# Mutating a nanobody against sequestosome-1-like

Target, sequestosome-1-like from Dicentrarchus labrax (possibly one domain): MPVQVHARLLGKNESVKEVRKFDVSQSFFHRNFAYFHTKIAEAFHLRKRFKLYYKDNDEMVVFSSDNELATALTTVQDNVFNVYIKVSEQSKSKPKPNNV

Starting nanobody (both chains numbered sequentially): QVQLQESGGGLVQAGGSLRLSCTVSGRIPEPSAMGWFRQAAGKGREFVAAMPWGLDFTYHTDSVKGRFTISKDSAKNTMYLQMNSLKPEDTAVYYCAHTSGVIGLRRESYYDNWGQGTQVTVSS

Co-folded model of the target and the binder:
């Protein structure tokens, strides 16, 4: 059964800036965090560092390894994997509070 | 198509240990995952622990973290649940389960094949 990825690029105050949806096979996720991260970067044309999150009981949880991806996948329901993307904010030239 | 058989249940005093085994007969497909669930008298079946068959990854529900450890011996087609520091609230029928997938492992609805269950009773 394929998994439908619902990826949401977040802006400030966690507002949704962009949503993309795509199907992947479950075998794609096997030992493949690096490929998944690259696929997200390509889909959203991201050139800056970014972090990936999933929700677990209303808590945003980062994942950045094969094991953390496997943990995120335990939360899947209805074959939909909800992923949230936060681009790393760098405190340069225009000072603002750093919202990580 | 896979068939599962649990063993290792029994009566133990609080603070004691047990190791459950789940032997899988038949070919284990990939992707694939195994899990442990338990059902106390009068309650629904709840998730305990899971592992994908091809990853060095395990996931345990919070109430058993640090006390229970899921593991496997791929050569014997056997999954284990090592249960330490047992408490009376761990008393339940324990089930092993299998799914041909790597998603939704906390949810019993994602598992296709189930063992018959083995009783674990922890006396106070």
């Amino acid at each position: 059964m394929p998994v439908q990825v619902h990826a949401r690029l977040l802006g400030k105050n966690e507002s949704v800036k962009e949503v993309r949806k795509f199907d992947v096979s479950q075998s794609f996720f096997h030992r493949n965090f690096a490929y998944f991260h690259t696929k997200i970067a390509e889909a959203f044309h991201l050139r800056k560092r970014f972090k990936l999150y999933y929700k677990d009981n209303d808590e945003m949880v980062v994942f950045s390894s094969d094991n953390e991806l496997a943990t995120a996948l335990t939360t899947v329901q209805d074959n939909v994997f909800n992923v949230y993307i936060k681009v790393s904010e760098q405190s340069k030239s225009k000072p603002k509070p750093n919202n990580v | 198509q896979v068939q599962l058989q649990e063993s290792g249940g029994g009566l133990v005093q609080a603070g004691g240990s047990l190791r459950l085994s789940c032997t899988v007969s038949g070919r284990i497909p990939e992707p694939s995952a195994m899990g442990w669930f338990r059902q106390a008298a009068g309650k629904g079946r709840e998730f305990v622990a899971a592992m994908p068959w091809g990853l060095d990854f395990t996931y345990h529900t919070d109430s058993v973290k640090g006390r229970f450890t899921i593991s496997k011996d791929s050569a014997k087609n056997t999954m284990y649940l090592q249960m330490n520091s047992l408490k009376p609230e761990d008393t339940a029928v324990y089930y092993c389960a299998h799914t041909s997938g790597v998603i939704g492992l906390r949810r019993e609805s994602y598992y296709d094949n189930w063992g018959q269950g083995t009783q674990v009773t922890v006396s106070s």

All structures and binding effects here are computed estimates that await experimental confirmation.

1. The starting nanobody is the first template, the design to beat. Its CDR3 residue Val102 makes a backbone hydrogen bond to target Gln26. For binding, is V102T an upgrade or a downgrade? Prediction: Neither; a sideways move, so valine stays. Thr102 only grazes Gln26, and its similarity in size to valine may explain the tolerance.

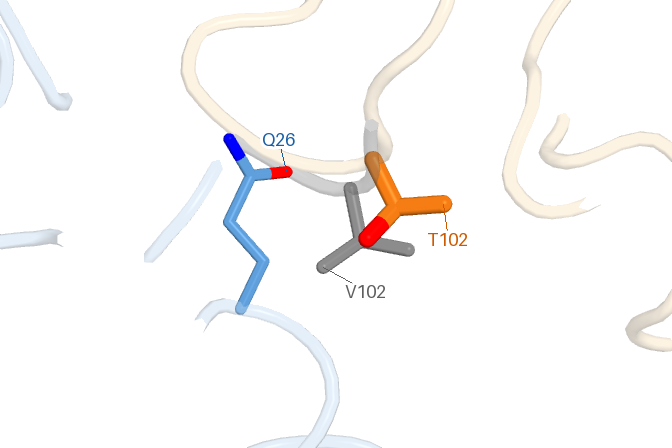
V102T beside target Gln26, with the old side chain gray, the new one orange and target residues blue. Throughout, dashed lines are the polar contacts of just the one model drawn; a bond that most other predictions lack is treated as absent in the text.

2. Binder Phe57, in CDR2, rests against Ala70, Thr71 and Thr74 on a target helix. Where does F57H land relative to the template? Prediction: Below it. His57 cannot be placed reliably, so its contacts are unknown. A smaller, more polar ring plausibly covers this helix face less well.

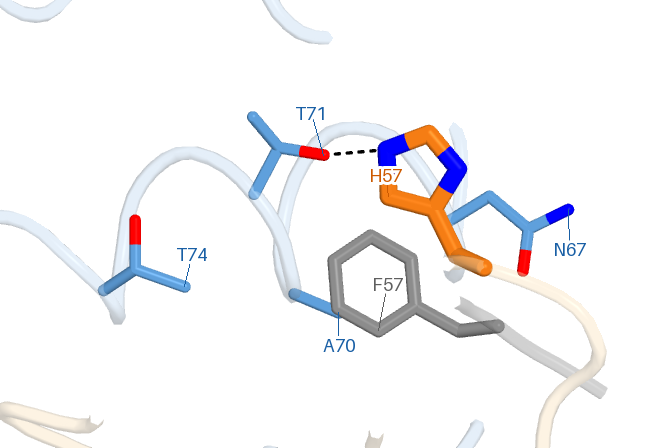
F57H with target Asn67, Ala70, Thr71 and Thr74.

3. In CDR3, Ile103 nestles among target Val3, Gln26, Leu73 and Val76. True or false: I103W would cost the nanobody some binding. Prediction: True, and the loss is large. The model gives no trustworthy position for Trp103, but its double ring is probably too bulky for this mostly hydrophobic niche.

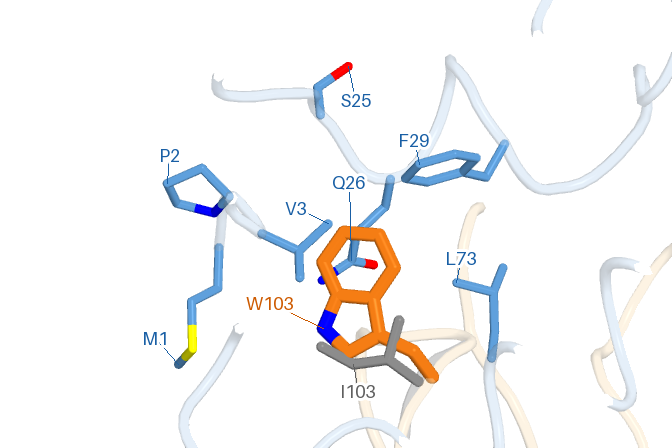
I103W with target residues including Val3, Gln26, Phe29 and Leu73.

4. Tyr110 of CDR3 lies against target Gln77 and hydrogen-bonds to the backbone of Asp78 and Asn79, as well as the Asn79 side chain. Is binding diminished in the Y110H candidate? Prediction: No, it is about the same, and the template keeps tyrosine. His110 merely brushes target Val76, Gln77 and Asp78. The hydrogen bonds may be dispensable as long as an aromatic ring remains.

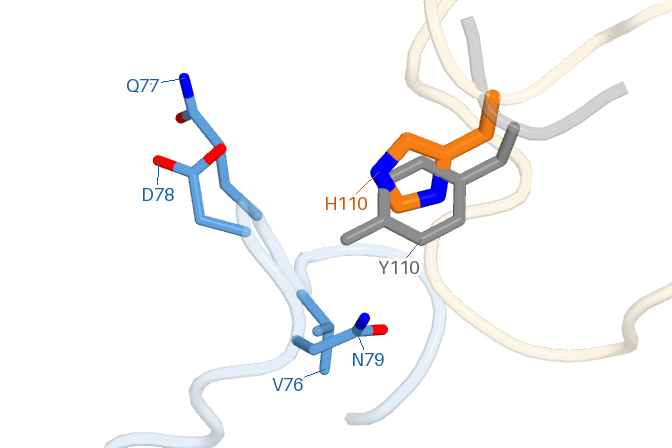
Y110H with target Val76, Gln77, Asp78 and Asn79.

5. Arg107 of CDR3 hydrogen-bonds to the backbone of target Thr75 and leans on Gln77. Is R107Y an upgrade or a downgrade? Prediction: A large upgrade, and this candidate becomes the template. Tyr107 gives up the hydrogen bond and lies against both Thr75 and Gln77. A flat, rigid ring likely fits the junction of helix and loop better than a flexible, charged chain.

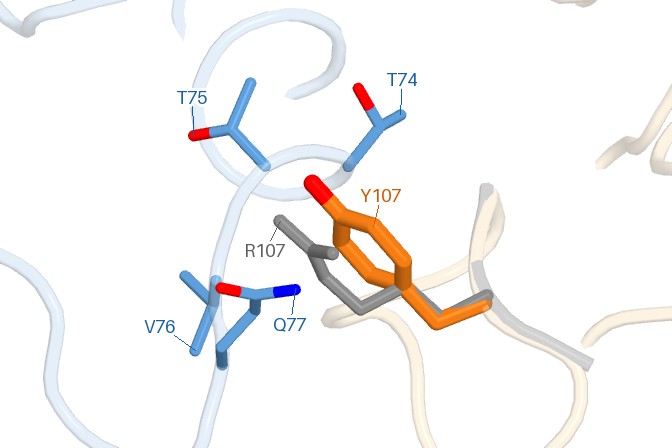
R107Y with target Thr74, Thr75, Val76 and Gln77.

6. Gly54 of CDR2 makes a backbone hydrogen bond to target Arg31. Arg106 of CDR3 forms a salt bridge with target Asp56, and both touches and hydrogen-bonds to Thr74. Where does G54Y/R106Q land relative to the template? Prediction: Far below it. Tyr54 finds no lasting partner, and Gln106 bonds only to the Thr74 backbone, although binder Tyr107 gains a hydrogen bond to target Gln77. Losing the salt bridge is a plausible cause, but either mutation could be responsible.

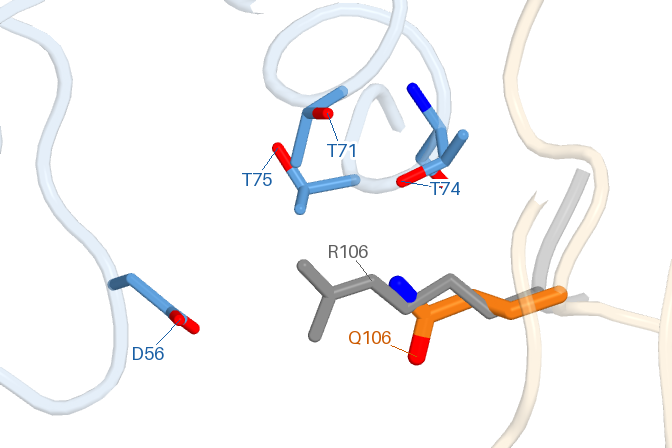
R106Q with target Asp56, Thr71, Thr74 and Thr75.

7. In this template, binder Ile103 contacts target Val3, Gln26, Leu73, Val76 and Asn79. True or false: I103L would sacrifice some binding. Prediction: True, binding is lost. Leu103 keeps all those neighbors except Asn79. Since the two side chains match in size and are both hydrophobic, the niche appears sensitive to where the chain branches.

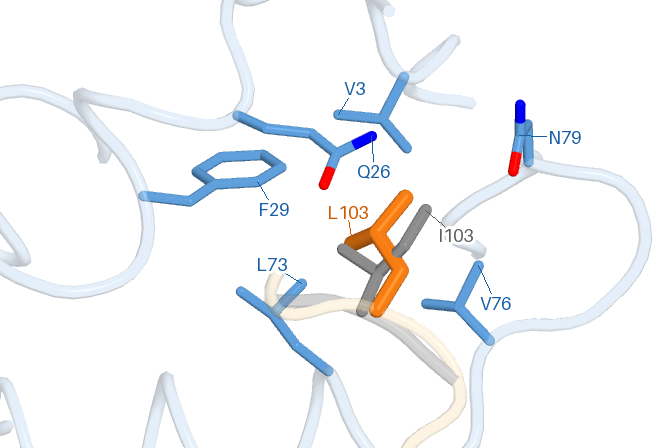
I103L with target Val3, Gln26, Phe29, Leu73, Val76 and Asn79.

8. Tyr59 of CDR2 sits against target Thr71 and Thr74, while Leu105 of CDR3 just reaches Thr74. Is binding diminished by Y59F/L105N? Prediction: Yes, greatly. Phe59 has no stable contact, although Asn105 settles against Thr74 and binder Pro31 and Val102 gain packing with target His30 and Gln26, respectively. The tyrosine hydroxyl may help seat the ring, or position 105 may dislike a polar group; the paired mutations leave this open.

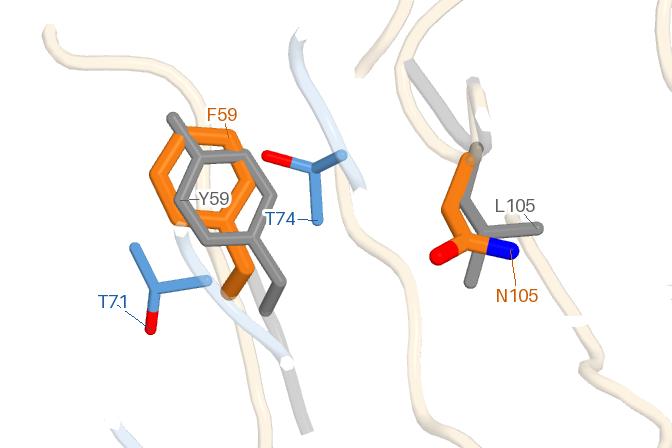
Y59F/L105N with target Thr71 and Thr74.

9. Binder Phe57 covers target Asn67, Ala70, Thr71 and Thr74, and binder Tyr59 shares the threonines. Is F57L/Y59S an upgrade or a downgrade? Prediction: A steep downgrade. Leu57 meets target Asp66 and Ala70, while Ser59 hardly reaches the threonines. CDR3 gains backbone hydrogen bonds to Thr74, but binder Leu55 loses target Arg31, and binder Tyr110 loses its bonds to target Asn79. Removing both rings probably leaves the helix poorly covered, though their separate contributions are unknown.

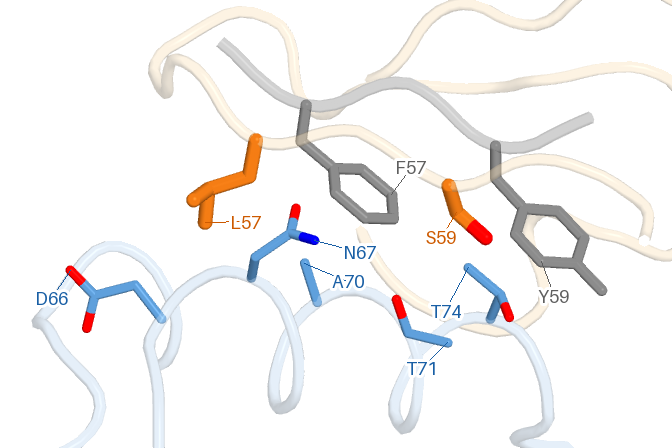
F57L/Y59S with target Asp66, Asn67, Ala70, Thr71 and Thr74.

10. Glu30 of CDR1 has no consistent target contact, whereas binder Tyr107 rests on target Thr75 and Gln77. Where does E30I/Y107D stand against the template? Prediction: Far below it. Ile30 skims target His30 and binder Leu105 gains packing with target Thr74, but Asp107 disengages. Loss of the tyrosine ring is the likelier cause, given its earlier benefit, although E30I may contribute.

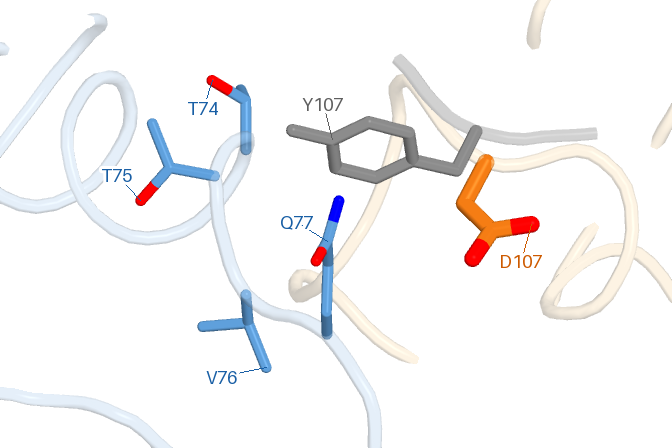
Y107D with target Thr74, Thr75, Val76 and Gln77.

11. Binder Tyr110 lies along target Val76 and Gln77 and hydrogen-bonds to Asp78 and Asn79. True or false: Y110L would weaken binding. Prediction: True, severely. Leu110 makes no persistent contact, and binder Leu55 parts from target Arg31. Because histidine is tolerated here in an earlier template, a flat ring with a polar group seems to suit this loop better than a branched hydrocarbon.

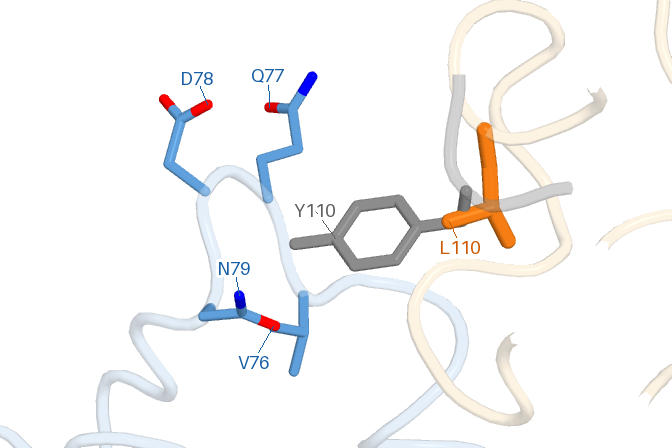
Y110L with target Val76, Gln77, Asp78 and Asn79.

12. Neither Ala33 in CDR1 nor Pro52 in CDR2 engages the target consistently. Is binding diminished in the A33S/P52R candidate? Prediction: No; it is enhanced, and both mutations enter the template. Ser33 still has no regular partner, but Arg52 hydrogen-bonds to target His30. Binder Asp56 gains a backbone hydrogen bond to target Asn67 and binder Val102 presses against target Gln26, while binder Tyr59 loses target Thr74. Arginine's reach may explain the gain, but neither mutation is tested alone.

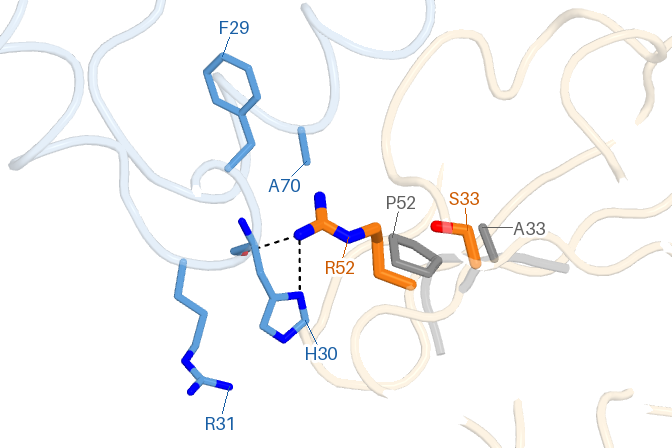
A33S/P52R with target Phe29, His30, Arg31 and Ala70.

13. Binder Val102 now holds target Gln26 through both packing and a backbone hydrogen bond. Is V102I an upgrade or a downgrade? Prediction: Neither, so the template is unchanged. Ile102 keeps both interactions and adds target Phe29, while binder Tyr107 picks up target Val76. However, binder Phe57 and Ile103 lose target Asn67 and Asn79, respectively, so gains and losses may cancel.

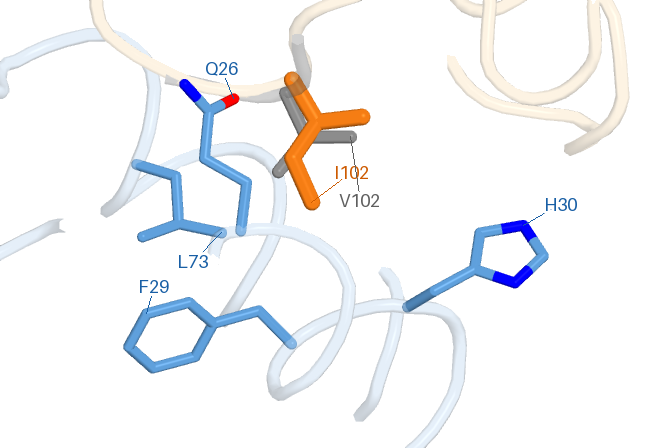
V102I with target Gln26, Phe29, His30 and Leu73.

14. Binder Ile103 occupies the niche lined by target Val3, Gln26, Leu73, Val76 and Asn79. Where does I103T land relative to the template? Prediction: Far below it. Thr103 hydrogen-bonds to Gln26 and retains Leu73 and Val76, but no longer meets Val3 or Asn79. Binder Tyr110 also loses a bond to Asn79. A new polar interaction apparently cannot replace a snug hydrophobic fit.

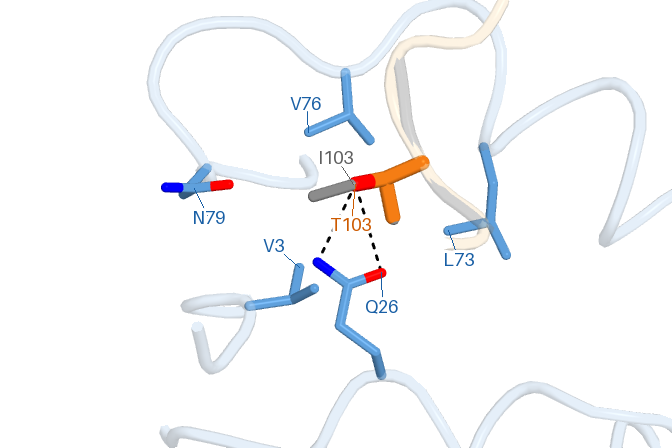
I103T with target Val3, Gln26, Leu73, Val76 and Asn79.

15. In the current template, binder Glu30 hydrogen-bonds to target His30. True or false: E30Q would cost some binding. Prediction: False; binding is retained at about the same level, and glutamate stays. Gln30 touches His30 only lightly, suggesting that neither the negative charge nor this hydrogen bond contributes much.

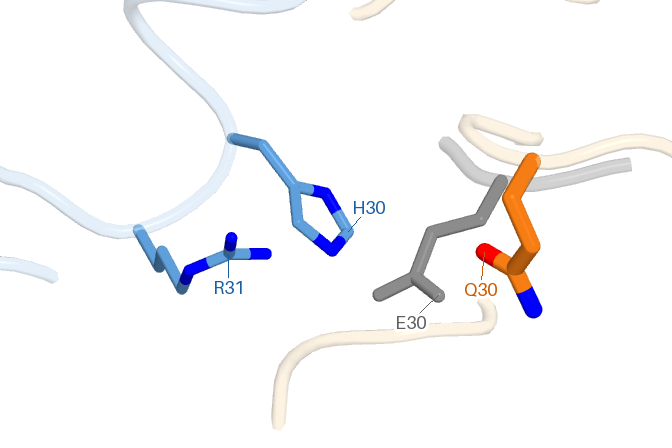
E30Q with target His30 and Arg31.

16. Binder Arg106 pairs its positive charge with target Asp56, while lying against and hydrogen-bonding to target Thr74. Is binding diminished by R106N? Prediction: Yes, sharply. Asn106 contacts Thr74 and Thr75, and binder residues 104 to 106 form backbone hydrogen bonds with Thr74. That threonine also gains binder Tyr59 as a neighbor and loses binder Phe57. The salt bridge is gone, as in the candidate containing R106Q, which suggests that length and positive charge matter here.

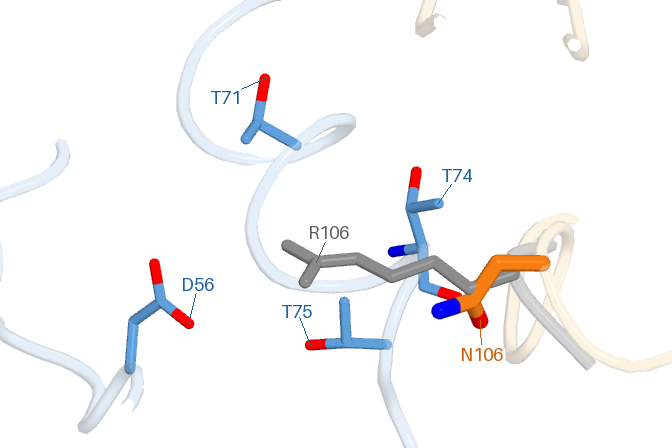
R106N with target Asp56, Thr71, Thr74 and Thr75.

17. Leu55 of CDR2 now rests against target Asp66. For binding, is L55M an upgrade or a downgrade? Prediction: An upgrade, which becomes the template. Met55 spans target Asp66, Asn67 and Ala70, and binder Arg52 gains a hydrogen bond to the backbone of target Phe29. Methionine's longer, unbranched chain probably follows the helix surface more closely than leucine can.

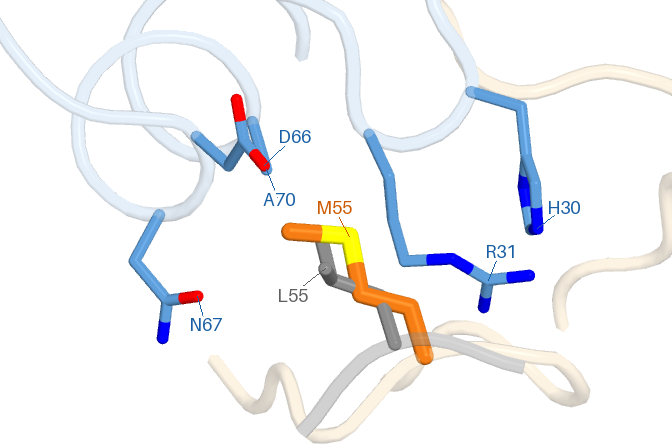
L55M with target His30, Arg31, Asp66, Asn67 and Ala70.

18. Binder Phe57 covers target Ala70, Thr71 and Thr74, while binder Val102 touches and hydrogen-bonds to target Gln26. Where does F57S/V102W stand against the template? Prediction: Far below it. Ser57 only grazes target Asn67 and Ala70; Trp102 keeps the backbone bond and lies against target Phe29 and His30. Binder Tyr59 regains Thr74, but binder Arg52 loses its Phe29 bond and binder Met55 loses target Asp66 and Asn67. Removal of the phenyl ring would fit the other losses at position 57, although tryptophan's bulk may also hurt.

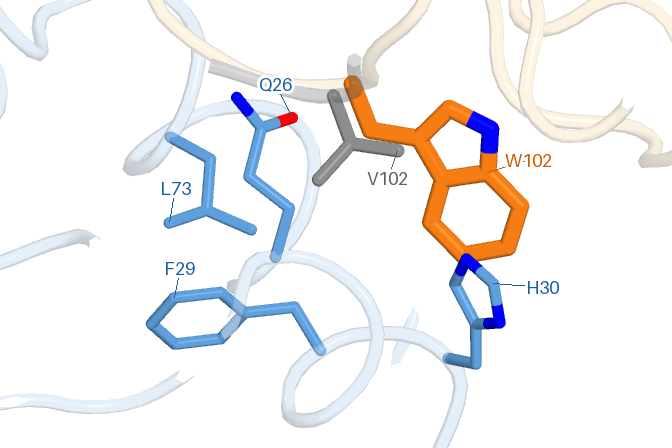
V102W with target Gln26, Phe29, His30 and Leu73.

19. Gly104 of CDR3 shares a backbone-to-backbone hydrogen bond with target Leu73. True or false: G104E would cost the nanobody some binding. Prediction: True, a great deal. Glu104 keeps that bond, meets target Val76 and Gln77, and hydrogen-bonds to the backbone of Asp78 and Asn79. Yet the nanobody shifts: its Tyr107 loses target Thr75 and Gln77, and its Tyr110 also loses Gln77. The added side chain seems to displace these rings from the target.

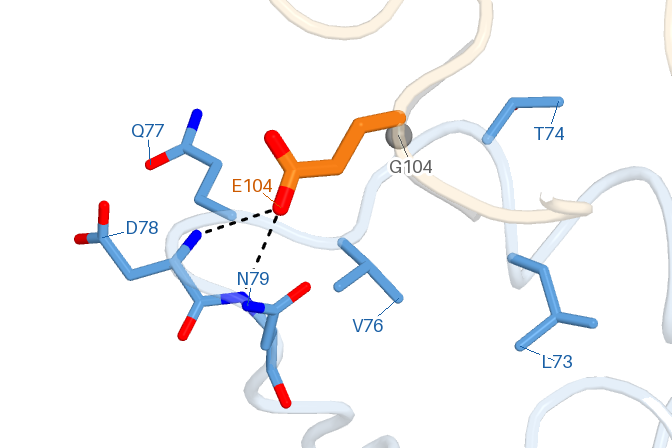
G104E with target Leu73, Thr74, Val76, Gln77, Asp78 and Asn79.

The best design overall is candidate 17, which carries A33S/P52R/L55M/R107Y. It is predicted to bind far better than the starting nanobody, and its interface is modelled with confidence.

Final sequence: QVQLQESGGGLVQAGGSLRLSCTVSGRIPEPSSMGWFRQAAGKGREFVAAMRWGMDFTYHTDSVKGRFTISKDSAKNTMYLQMNSLKPEDTAVYYCAHTSGVIGLRYESYYDNWGQGTQVTVSS

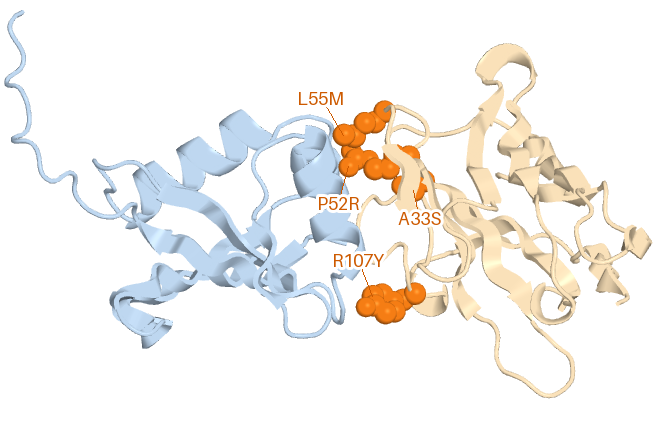
The final complex, with the target pale blue, the binder pale orange and side chains that differ from the start as orange spheres.

For this target, the predictions favor a CDR3 that fits closely around the target's Leu73 to Asn79 stretch. That means isoleucine at 103 for the hydrophobic niche, glycine at 104 to leave room for its neighbors, arginine at 106 to reach target Asp56, tyrosine at 107 against target Thr75 and Gln77, and a polar aromatic such as tyrosine or histidine at 110.

In CDR2, they favor Met55 and Phe57 along the target helix, probably with Tyr59, which is only ever mutated alongside another residue. Binder Arg52, introduced together with Ser33, reaches toward target Phe29 and His30. Binder positions 30 and 102 accept conservative mutations without a predicted gain.

The predictions argue against reshaping the binder's Ile103, placing glutamate at 104, shortening and neutralizing Arg106, or removing the rings at 57, 107 and 110. Extra hydrogen bonds appear to be poor compensation when they come at the expense of this packing or the salt bridge.